Client: The target is HTH cro/C1-type domain-containing protein: MQSPLRILRKSQGMTLSCVAKGVDIDPGNLSRIERGQQIASLDIAERLVRFFSGKINELEILYPHRYSNCTGASTDIKPQE

The starting nanobody, numbered sequentially, is: EVQLLESGGGEVQPGGSLRLSCAASGFTVSDELMSWYRQAPGKQREWVSVITADGIIVYAESVKGRFTISRDNAKNTLYLQMSSLRAEDTAVYYCTSLLSDGRSIWDTVNYWGQGTLVTVKP

Here is the predicted structure of the unmutated complex.
């Protein structure tokens, strides 16, 4: 499953280490969160939203499986210019 | 309309310094996630540095300690101060902004400048 967070990070060409450092978490923890294998805490979700300046929201981080089931729920998201 | 205009590129000797500028219009630099990227000839574009709206700064390991990202909110301009330049830093450098109409990845778009060439002569 490719979560909204993983799609955004990859679209920016940022490494797991870059984002993890920016939000002060372990890169392995971030990897599991963005793959939907671990639920982010509310604090971590807030820090991720702030890191991306609100361009992704808390629901997209906390409930990545739900995001996969909505109208844009395919993995074909167009976050590019 | 959104515009990003890079300048400050040029030729420099190894060990030299350059400051790149990115003048922005159509949005406020301090409200957005701003990044520098670079692309060397024949290579994939790579991320260099980011400054977030909240002032969090992160660098790629290859430039950490040599490059400094900053912004001047009064001039609505992003900067990249490059020092201790090496041949491998030769690339076209791009200023980017992550913009959105809402708080969702689905409404989010990258905007890119035209690039400025930095050449570190052997």
């Amino acid at each position: 499953m490719q979560s909204p967070l993983r799609i955004l990070r990859k679209s920016q060409g940022m490494t797991l280490s870059c984002v993890a450092k920016g939000v002060d978490i372990d890169p392995g923890n971030l990897s599991r969160i963005e793959r939907g294998q671990q639920i982010a805490s509310l604090d971590i979700a807030e820090r991720l939203v702030r890191f991306f300046s609100g361009k992704i929201n808390e629901l997209e981080i906390l409930y990545p499986h739900r995001y996969s089931n909505c109208t844009g729920a395919s993995t074909d998201i167009k976050p590019q210019e | 309309e959104v515009q990003l205009l890079e300048s400050g590129g040029g030729e420099v000797q190894p060990g030299g310094s350059l400051r790149l500028s990115c003048a922005a219009s159509g949005f406020t630099v301090s409200d957005e996630l701003m990044s520098w990227y670079r692309q060397a000839p024949g290579k994939q574009r790579e991320w260099v540095s980011v400054i977030t709206a909240d002032g969090i700064i992160v660098y790629a390991e290859s430039v950490k300690g040599r490059f400094t990202i900053s912004r001047d909110n009064a001039k609505n301009t992003l900067y990249l101060q490059m020092s201790s330049l090496r041949a491998e830093d030769t690339a076209v450098y791009y200023c980017t902004s992550l913009l959105s109409d809402g708080r969702s990845i689905w409404d989010t778009v990258n905007y890119w400048g035209q690039g400025t060439l930095v050449t570190v002569k052997p």

Consultant: All structures and binding effects here are predictions, presumably sensible guesses but not measurements.

Client: What does the first trial, I56L/L98Y in the binder's CDR2 and CDR3, do?

Consultant: It is predicted to impair binding. Originally, binder I56 rests on target G22, and L98 on target Q12 and K55. The variant cannot be placed reliably. Tyrosine may be too bulky, but either swap could be responsible. The start remains the template, our best design so far.

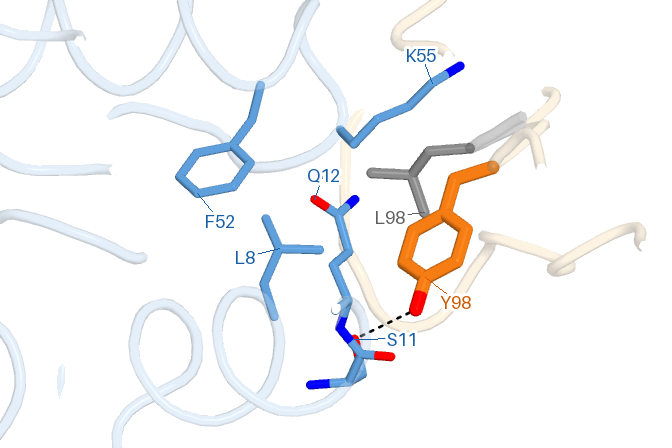
L98Y near target Q12 and K55, with the old side chain gray, the new one orange and target residues blue. Dashes in these pictures mark polar contacts in a single prediction; some don't hold up in repeat predictions, and the text doesn't count them.

Client: And L33H/I105R, in CDR1 and CDR3?

Consultant: Computed binding goes down. In the template, L33 touches target M14 and F52, while I105 lies against target P4, I7, L8 and E60. No dependable complex emerges; perhaps polar replacements suit these largely greasy patches poorly.

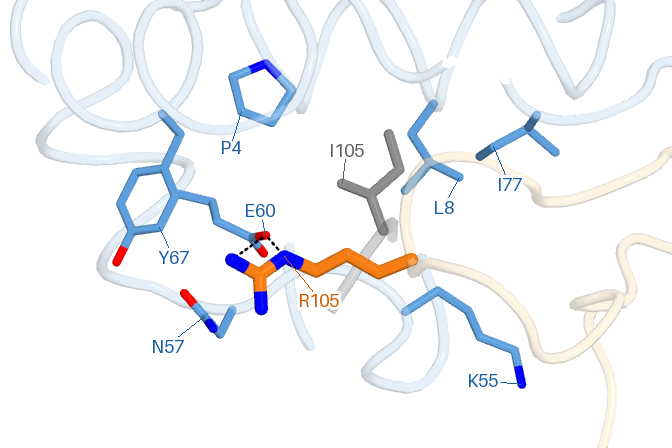
I105R near target P4, L8, K55 and E60.

Client: What about W106Q/N110T, both in CDR3?

Consultant: The pair is predicted to improve binding and becomes the template. Residue 106 only grazes the target either way. T110 keeps the hydrogen bond to target Q12 and adds one to the target's S74 backbone, while binder W112 gains contact with target I77. Neither swap can be credited alone.

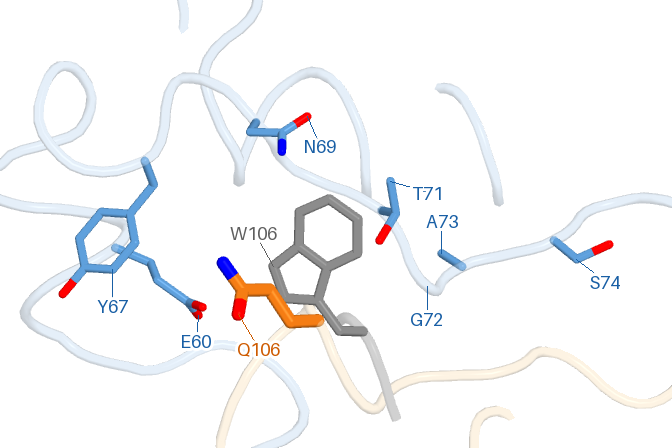
W106Q near target E60, Y67 and G72.

Client: How does L33F/I105K fare?

Consultant: It is predicted to boost binding, and both swaps carry forward. The binder shifts, and F33 reaches target Q12, F51 and F52, where leucine in the template touches only F52. K105 gives up isoleucine's packing and backbone hydrogen bonds. Plausibly, a ring against two target rings outweighs that loss.

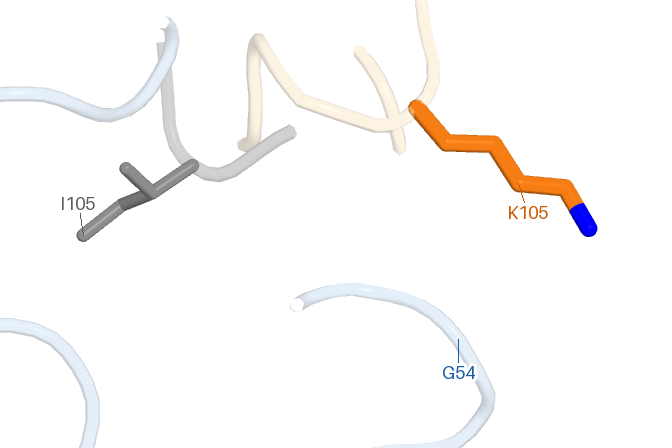
I105K near target G54, with the old binder overlaid on the new pose.

Client: And D107S alone, in CDR3?

Consultant: Computed binding goes up, making this the template. Neither residue holds a lasting target contact, but the binder resettles: K105 meets target G54, and Q106 hydrogen-bonds to that glycine's backbone and leans on target K55. The benefit seems indirect, through the loop's position.

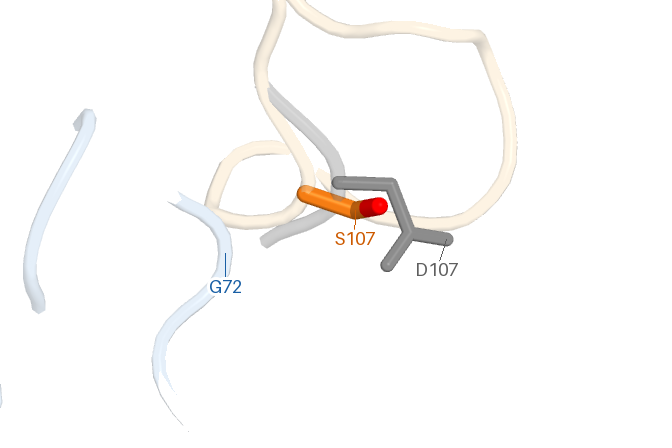
D107S near target G72, with the old binder overlaid on the new pose.

Client: What does S107Y/Y111W do in that loop?

Consultant: It is predicted to be harmful. Neither position steadily touches the target before or after. However, Q106 loses its hold on target G54 and K55, and framework E61 loses its salt bridge to target K21. The larger rings may disturb the loop without adding packing of their own.

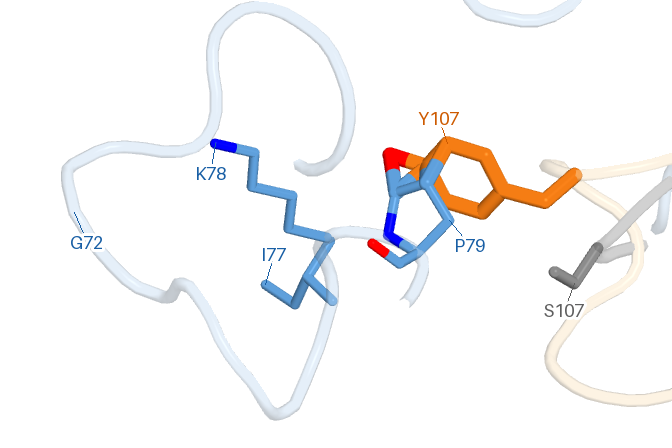
S107Y near target G72, I77 and P79.

Client: What about E32L/T110Y, in CDR1 and CDR3?

Consultant: Computed binding drops sharply, with no trustworthy arrangement. Leucine cannot replace E32's salt bridge to target K55, and tyrosine may be too long to reproduce T110's hydrogen bond to target Q12. Either loss could matter.

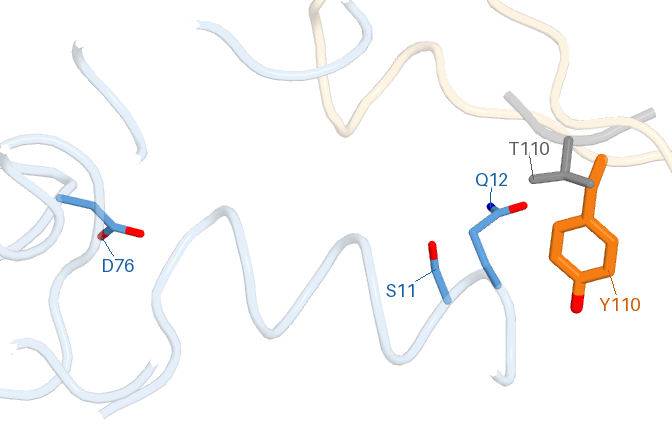
T110Y near target S11, Q12 and D76.

Client: And S107G?

Consultant: This swap is predicted to diminish binding. Position 107 still has no stable target partner, but K105 and Q106 lose contacts around target G54 and K55. Glycine may loosen the loop. Since serine also outranks aspartate, a small, neutral side chain seems preferred.

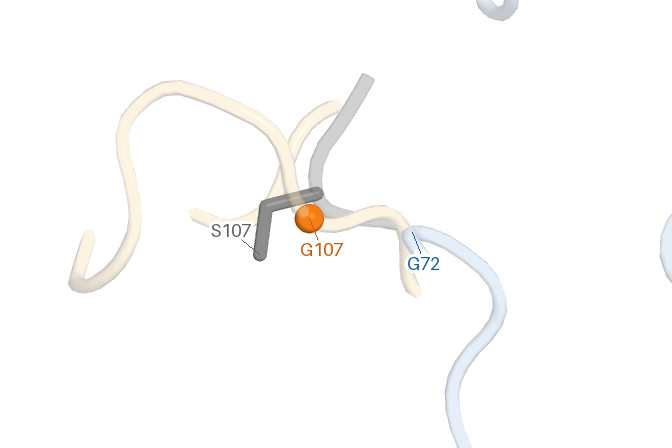
S107G near target G72.

Client: How does the trial with F33H/I56F go?

Consultant: It is predicted to impair binding severely. The template's F33 and I56 both touch target F51, with I56 also against target G22. The variant's placement is uncertain. Histidine may be too polar for the aromatic patch, or phenylalanine too large at 56.

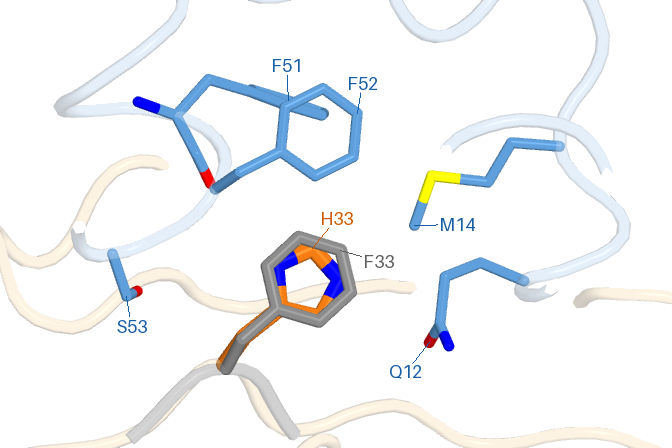
F33H near target Q12, F51 and F52.

Client: What about F33L with the CDR2 swap T52N?

Consultant: Computed binding goes down. Like threonine, N52 touches target F51, and it adds hydrogen bonds to the target backbone at R50 and F51. But L33 keeps only target F52, losing Q12 and F51. The missing ring is the likelier cost.

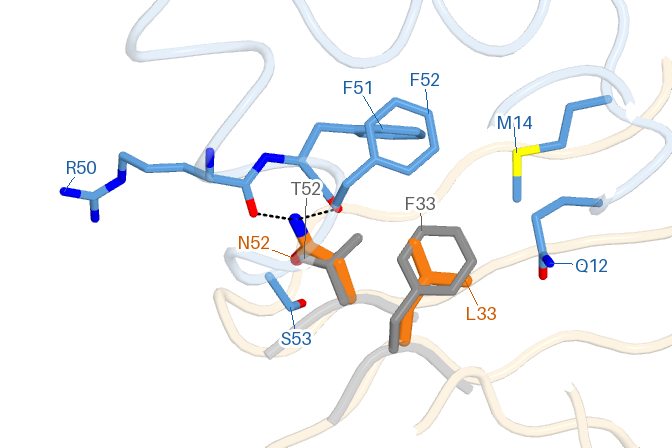
F33L/T52N near target Q12, R50, F51 and F52.

Client: And F33L/Q106W?

Consultant: Together they are predicted to be very harmful. L33 trades target Q12 for M14, and W106 keeps the bond to target G54 but loses target E60. Binder I56 and V58 also leave target F51. Thinner coverage of that ring may contribute, though the contacts hardly explain so large a drop.

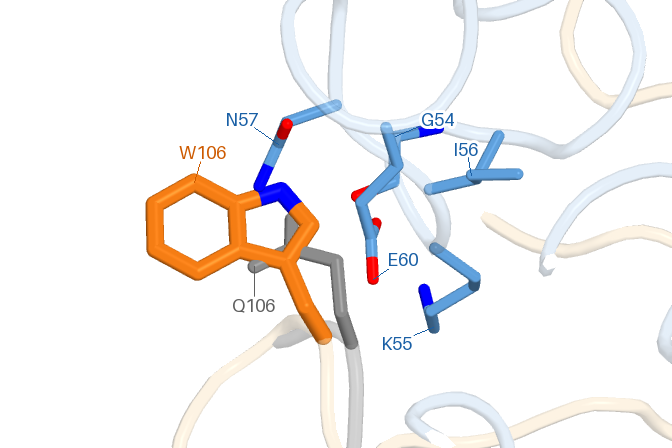
Q106W near target G54, K55, N57 and E60.

Client: What does L98V/T108S, in CDR3, do?

Consultant: It is predicted to diminish binding greatly, leaving no credible placement. In the template, both residues press on target K55, and L98 also on target Q12. Each swap removes a carbon, possibly leaving too little surface against the lysine's hydrocarbon stem.

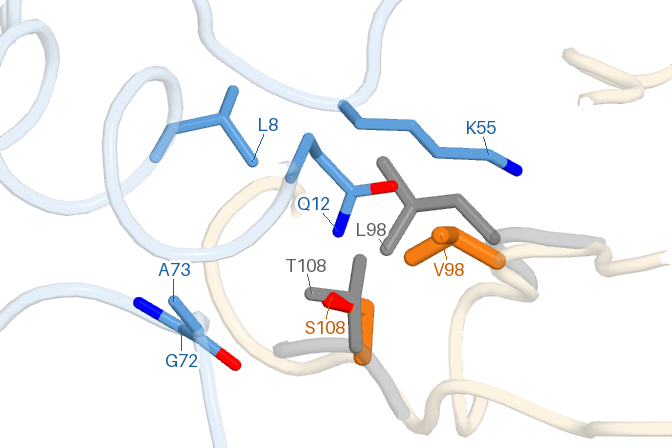
L98V/T108S near target L8, Q12 and K55, with the variant overlaid on the earlier pose.

Client: And T108S/Y111T?

Consultant: Computed binding falls. S108 lets go of target K55, while position 111 remains without a steady partner. The binder shifts and loses its links to target K21 and G54. Threonine's methyl group may matter at 108, but this trial does not isolate it.

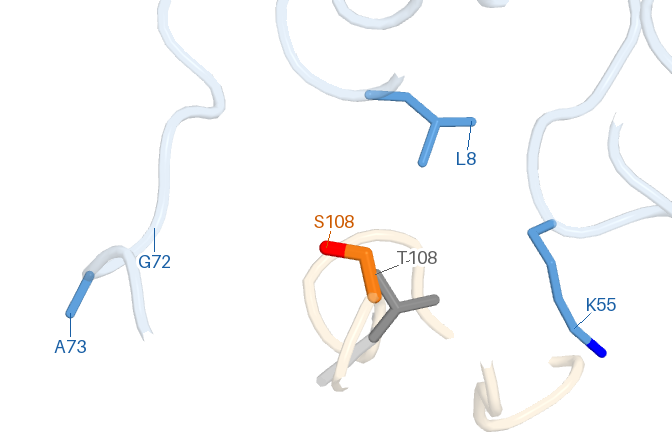
T108S near target L8, K55 and G72.

Client: What happens with K105I alone?

Consultant: It is predicted to be harmless but no real gain, so the template stays. Lysine touches only target G54; isoleucine regains target P4, I7 and L8, plus backbone hydrogen bonds. Meanwhile F33 loses target Q12, and Q106 its hold on target G54 and K55. The two arrangements appear to balance.

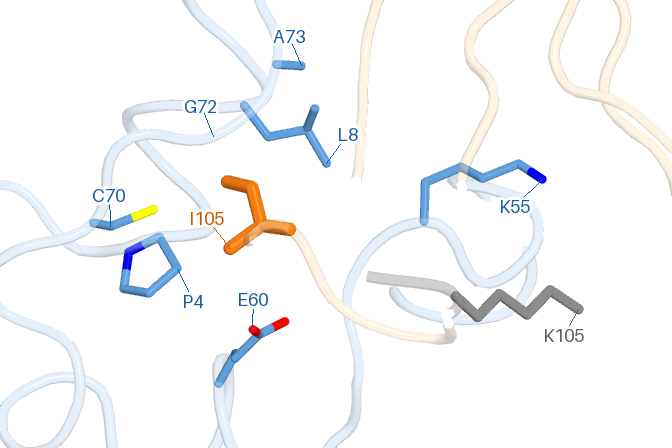
K105I near target P4, L8 and E60, with the old binder overlaid on the new pose.

Client: How about F33R/S107L?

Consultant: Computed binding plunges, and the variant has no reliable fit. Arginine puts a charge where F33 meets target F51 and F52, probably a poor match. S107 has no steady contact to lose, though leucine could unsettle the loop.

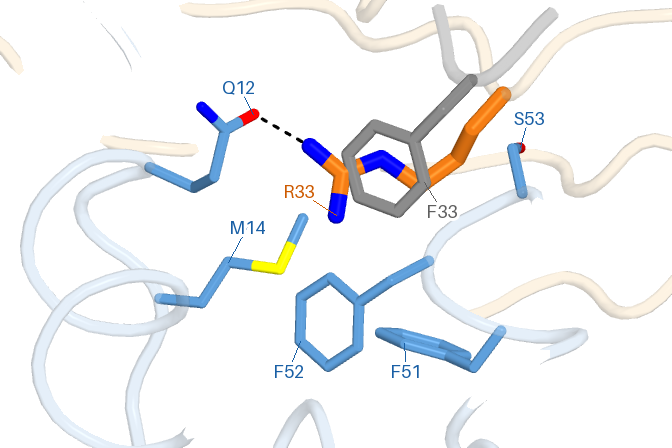
F33R near target Q12, F51 and F52.

Client: And V109D/Y111L, in CDR3?

Consultant: This pair is predicted to impair binding badly. V109 sits against target I77, whereas D109 finds no lasting partner, and position 111 has none either way. The binder moves, losing its links to target K21 and G54. A carboxylate is probably unwelcome beside isoleucine.

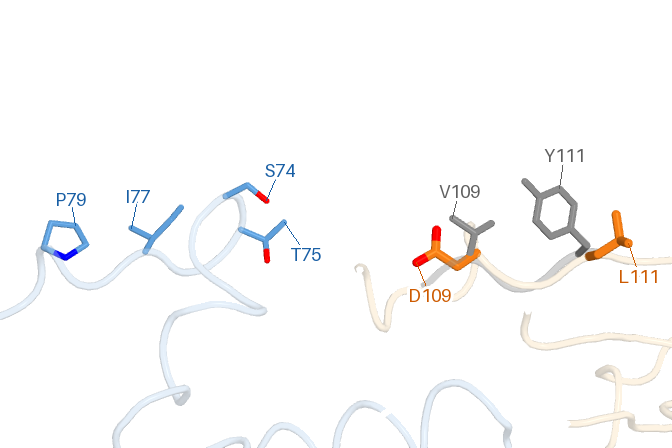
V109D/Y111L near target S74, I77 and P79.

Client: What about D54E/T108N, in CDR2 and CDR3?

Consultant: It is predicted to be harmful. E54 rests on target R50, which aspartate only brushes, and N108 keeps touching target K55 while adding a bond to its backbone. Yet K105 and Q106 lose contacts at target G54 and K55, which may outweigh those gains.

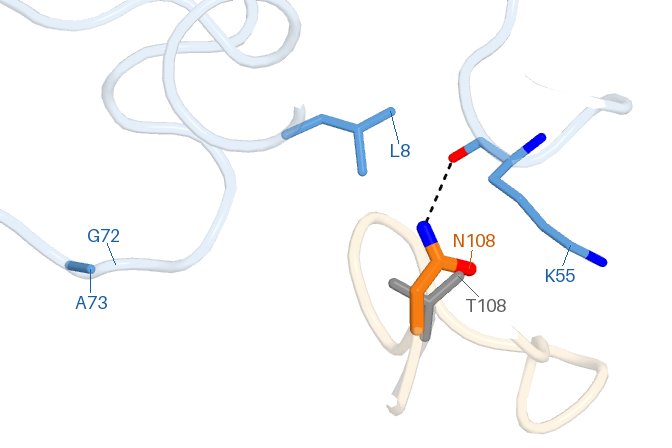
T108N near target L8, K55 and G72.

Client: And T52Q/K105T?

Consultant: Computed binding goes down. Q52 adds hydrogen bonds to the target backbone at R50 and F51, and T105 exchanges target G54 for packing on target L8, I56 and E60, with hydrogen bonds too. Against that, F33 loses target Q12, and Q106 its bond to target G54.

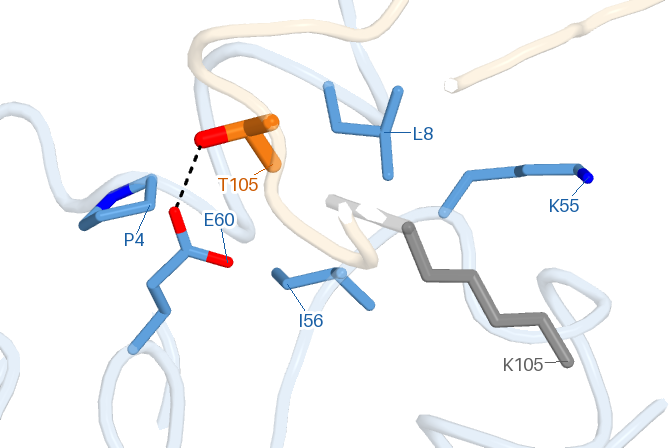
K105T near target L8, I56 and E60, with the old binder overlaid on the new pose.

Client: How does T52N/K105T compare?

Consultant: Computed binding is essentially unchanged, and the template stays. N52 and T105 make the same contacts as Q52 and T105 in the previous trial, but the binder shifts and its R103 forms a salt bridge with target E58. Only position 52 differs between these variants, so the shorter amide seems easier to accommodate.

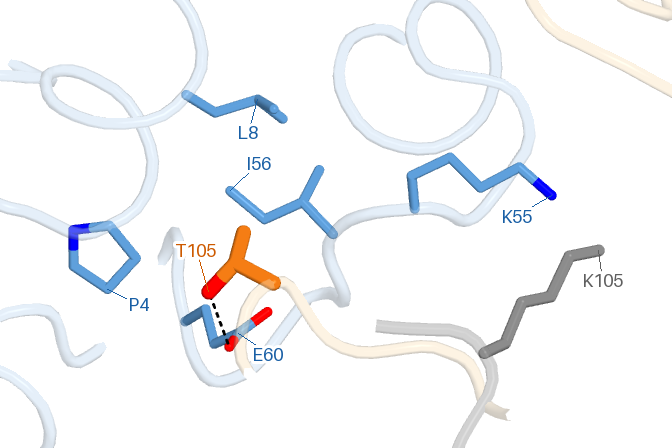
K105T near target L8, K55 and E60, with the old binder overlaid on the new pose.

Client: Which design is best overall?

Consultant: The one carrying L33F/I105K/W106Q/D107S/N110T, with a confidently modelled interface and far better predicted binding than the start: EVQLLESGGGEVQPGGSLRLSCAASGFTVSDEFMSWYRQAPGKQREWVSVITADGIIVYAESVKGRFTISRDNAKNTLYLQMSSLRAEDTAVYYCTSLLSDGRSKQSTVTYWGQGTLVTVKP

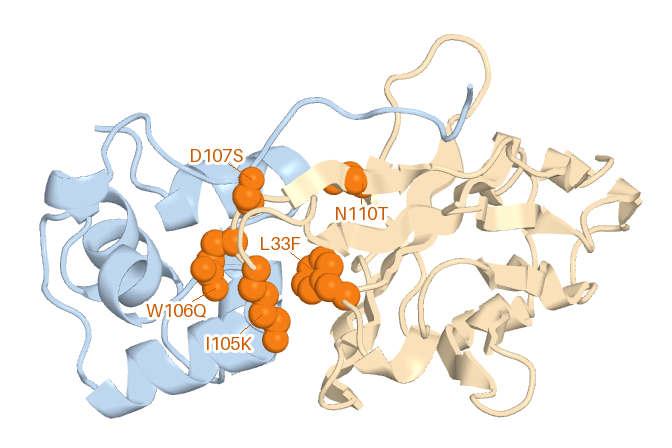
The final complex, with the target pale blue, the binder pale orange and side chains differing from the start as orange spheres.

Client: What does this target want from a binder?

Consultant: The predictions favor nonpolar cover for target F51 and F52, with phenylalanine at binder position 33 supported by T52, I56 and V58. Framework W47 covers target M14 and C18. Target K55 takes a salt bridge from acidic E32 and packing from L98 and T108. Binder Y37 and T110 hydrogen-bond to target Q12, and nonpolar V109 meets target I77.

They also favor serine at 107, apparently helping Q106 reach the target's G54 backbone, while 105 accepts lysine or isoleucine. They disfavor glycine or aspartate at 107 and, judging only from paired swaps, polar residues at 33, charge at 109, losing the acid at 32 and trimming 98 or 108. Extra hydrogen bonds need not improve predicted binding when they come at the expense of existing contacts.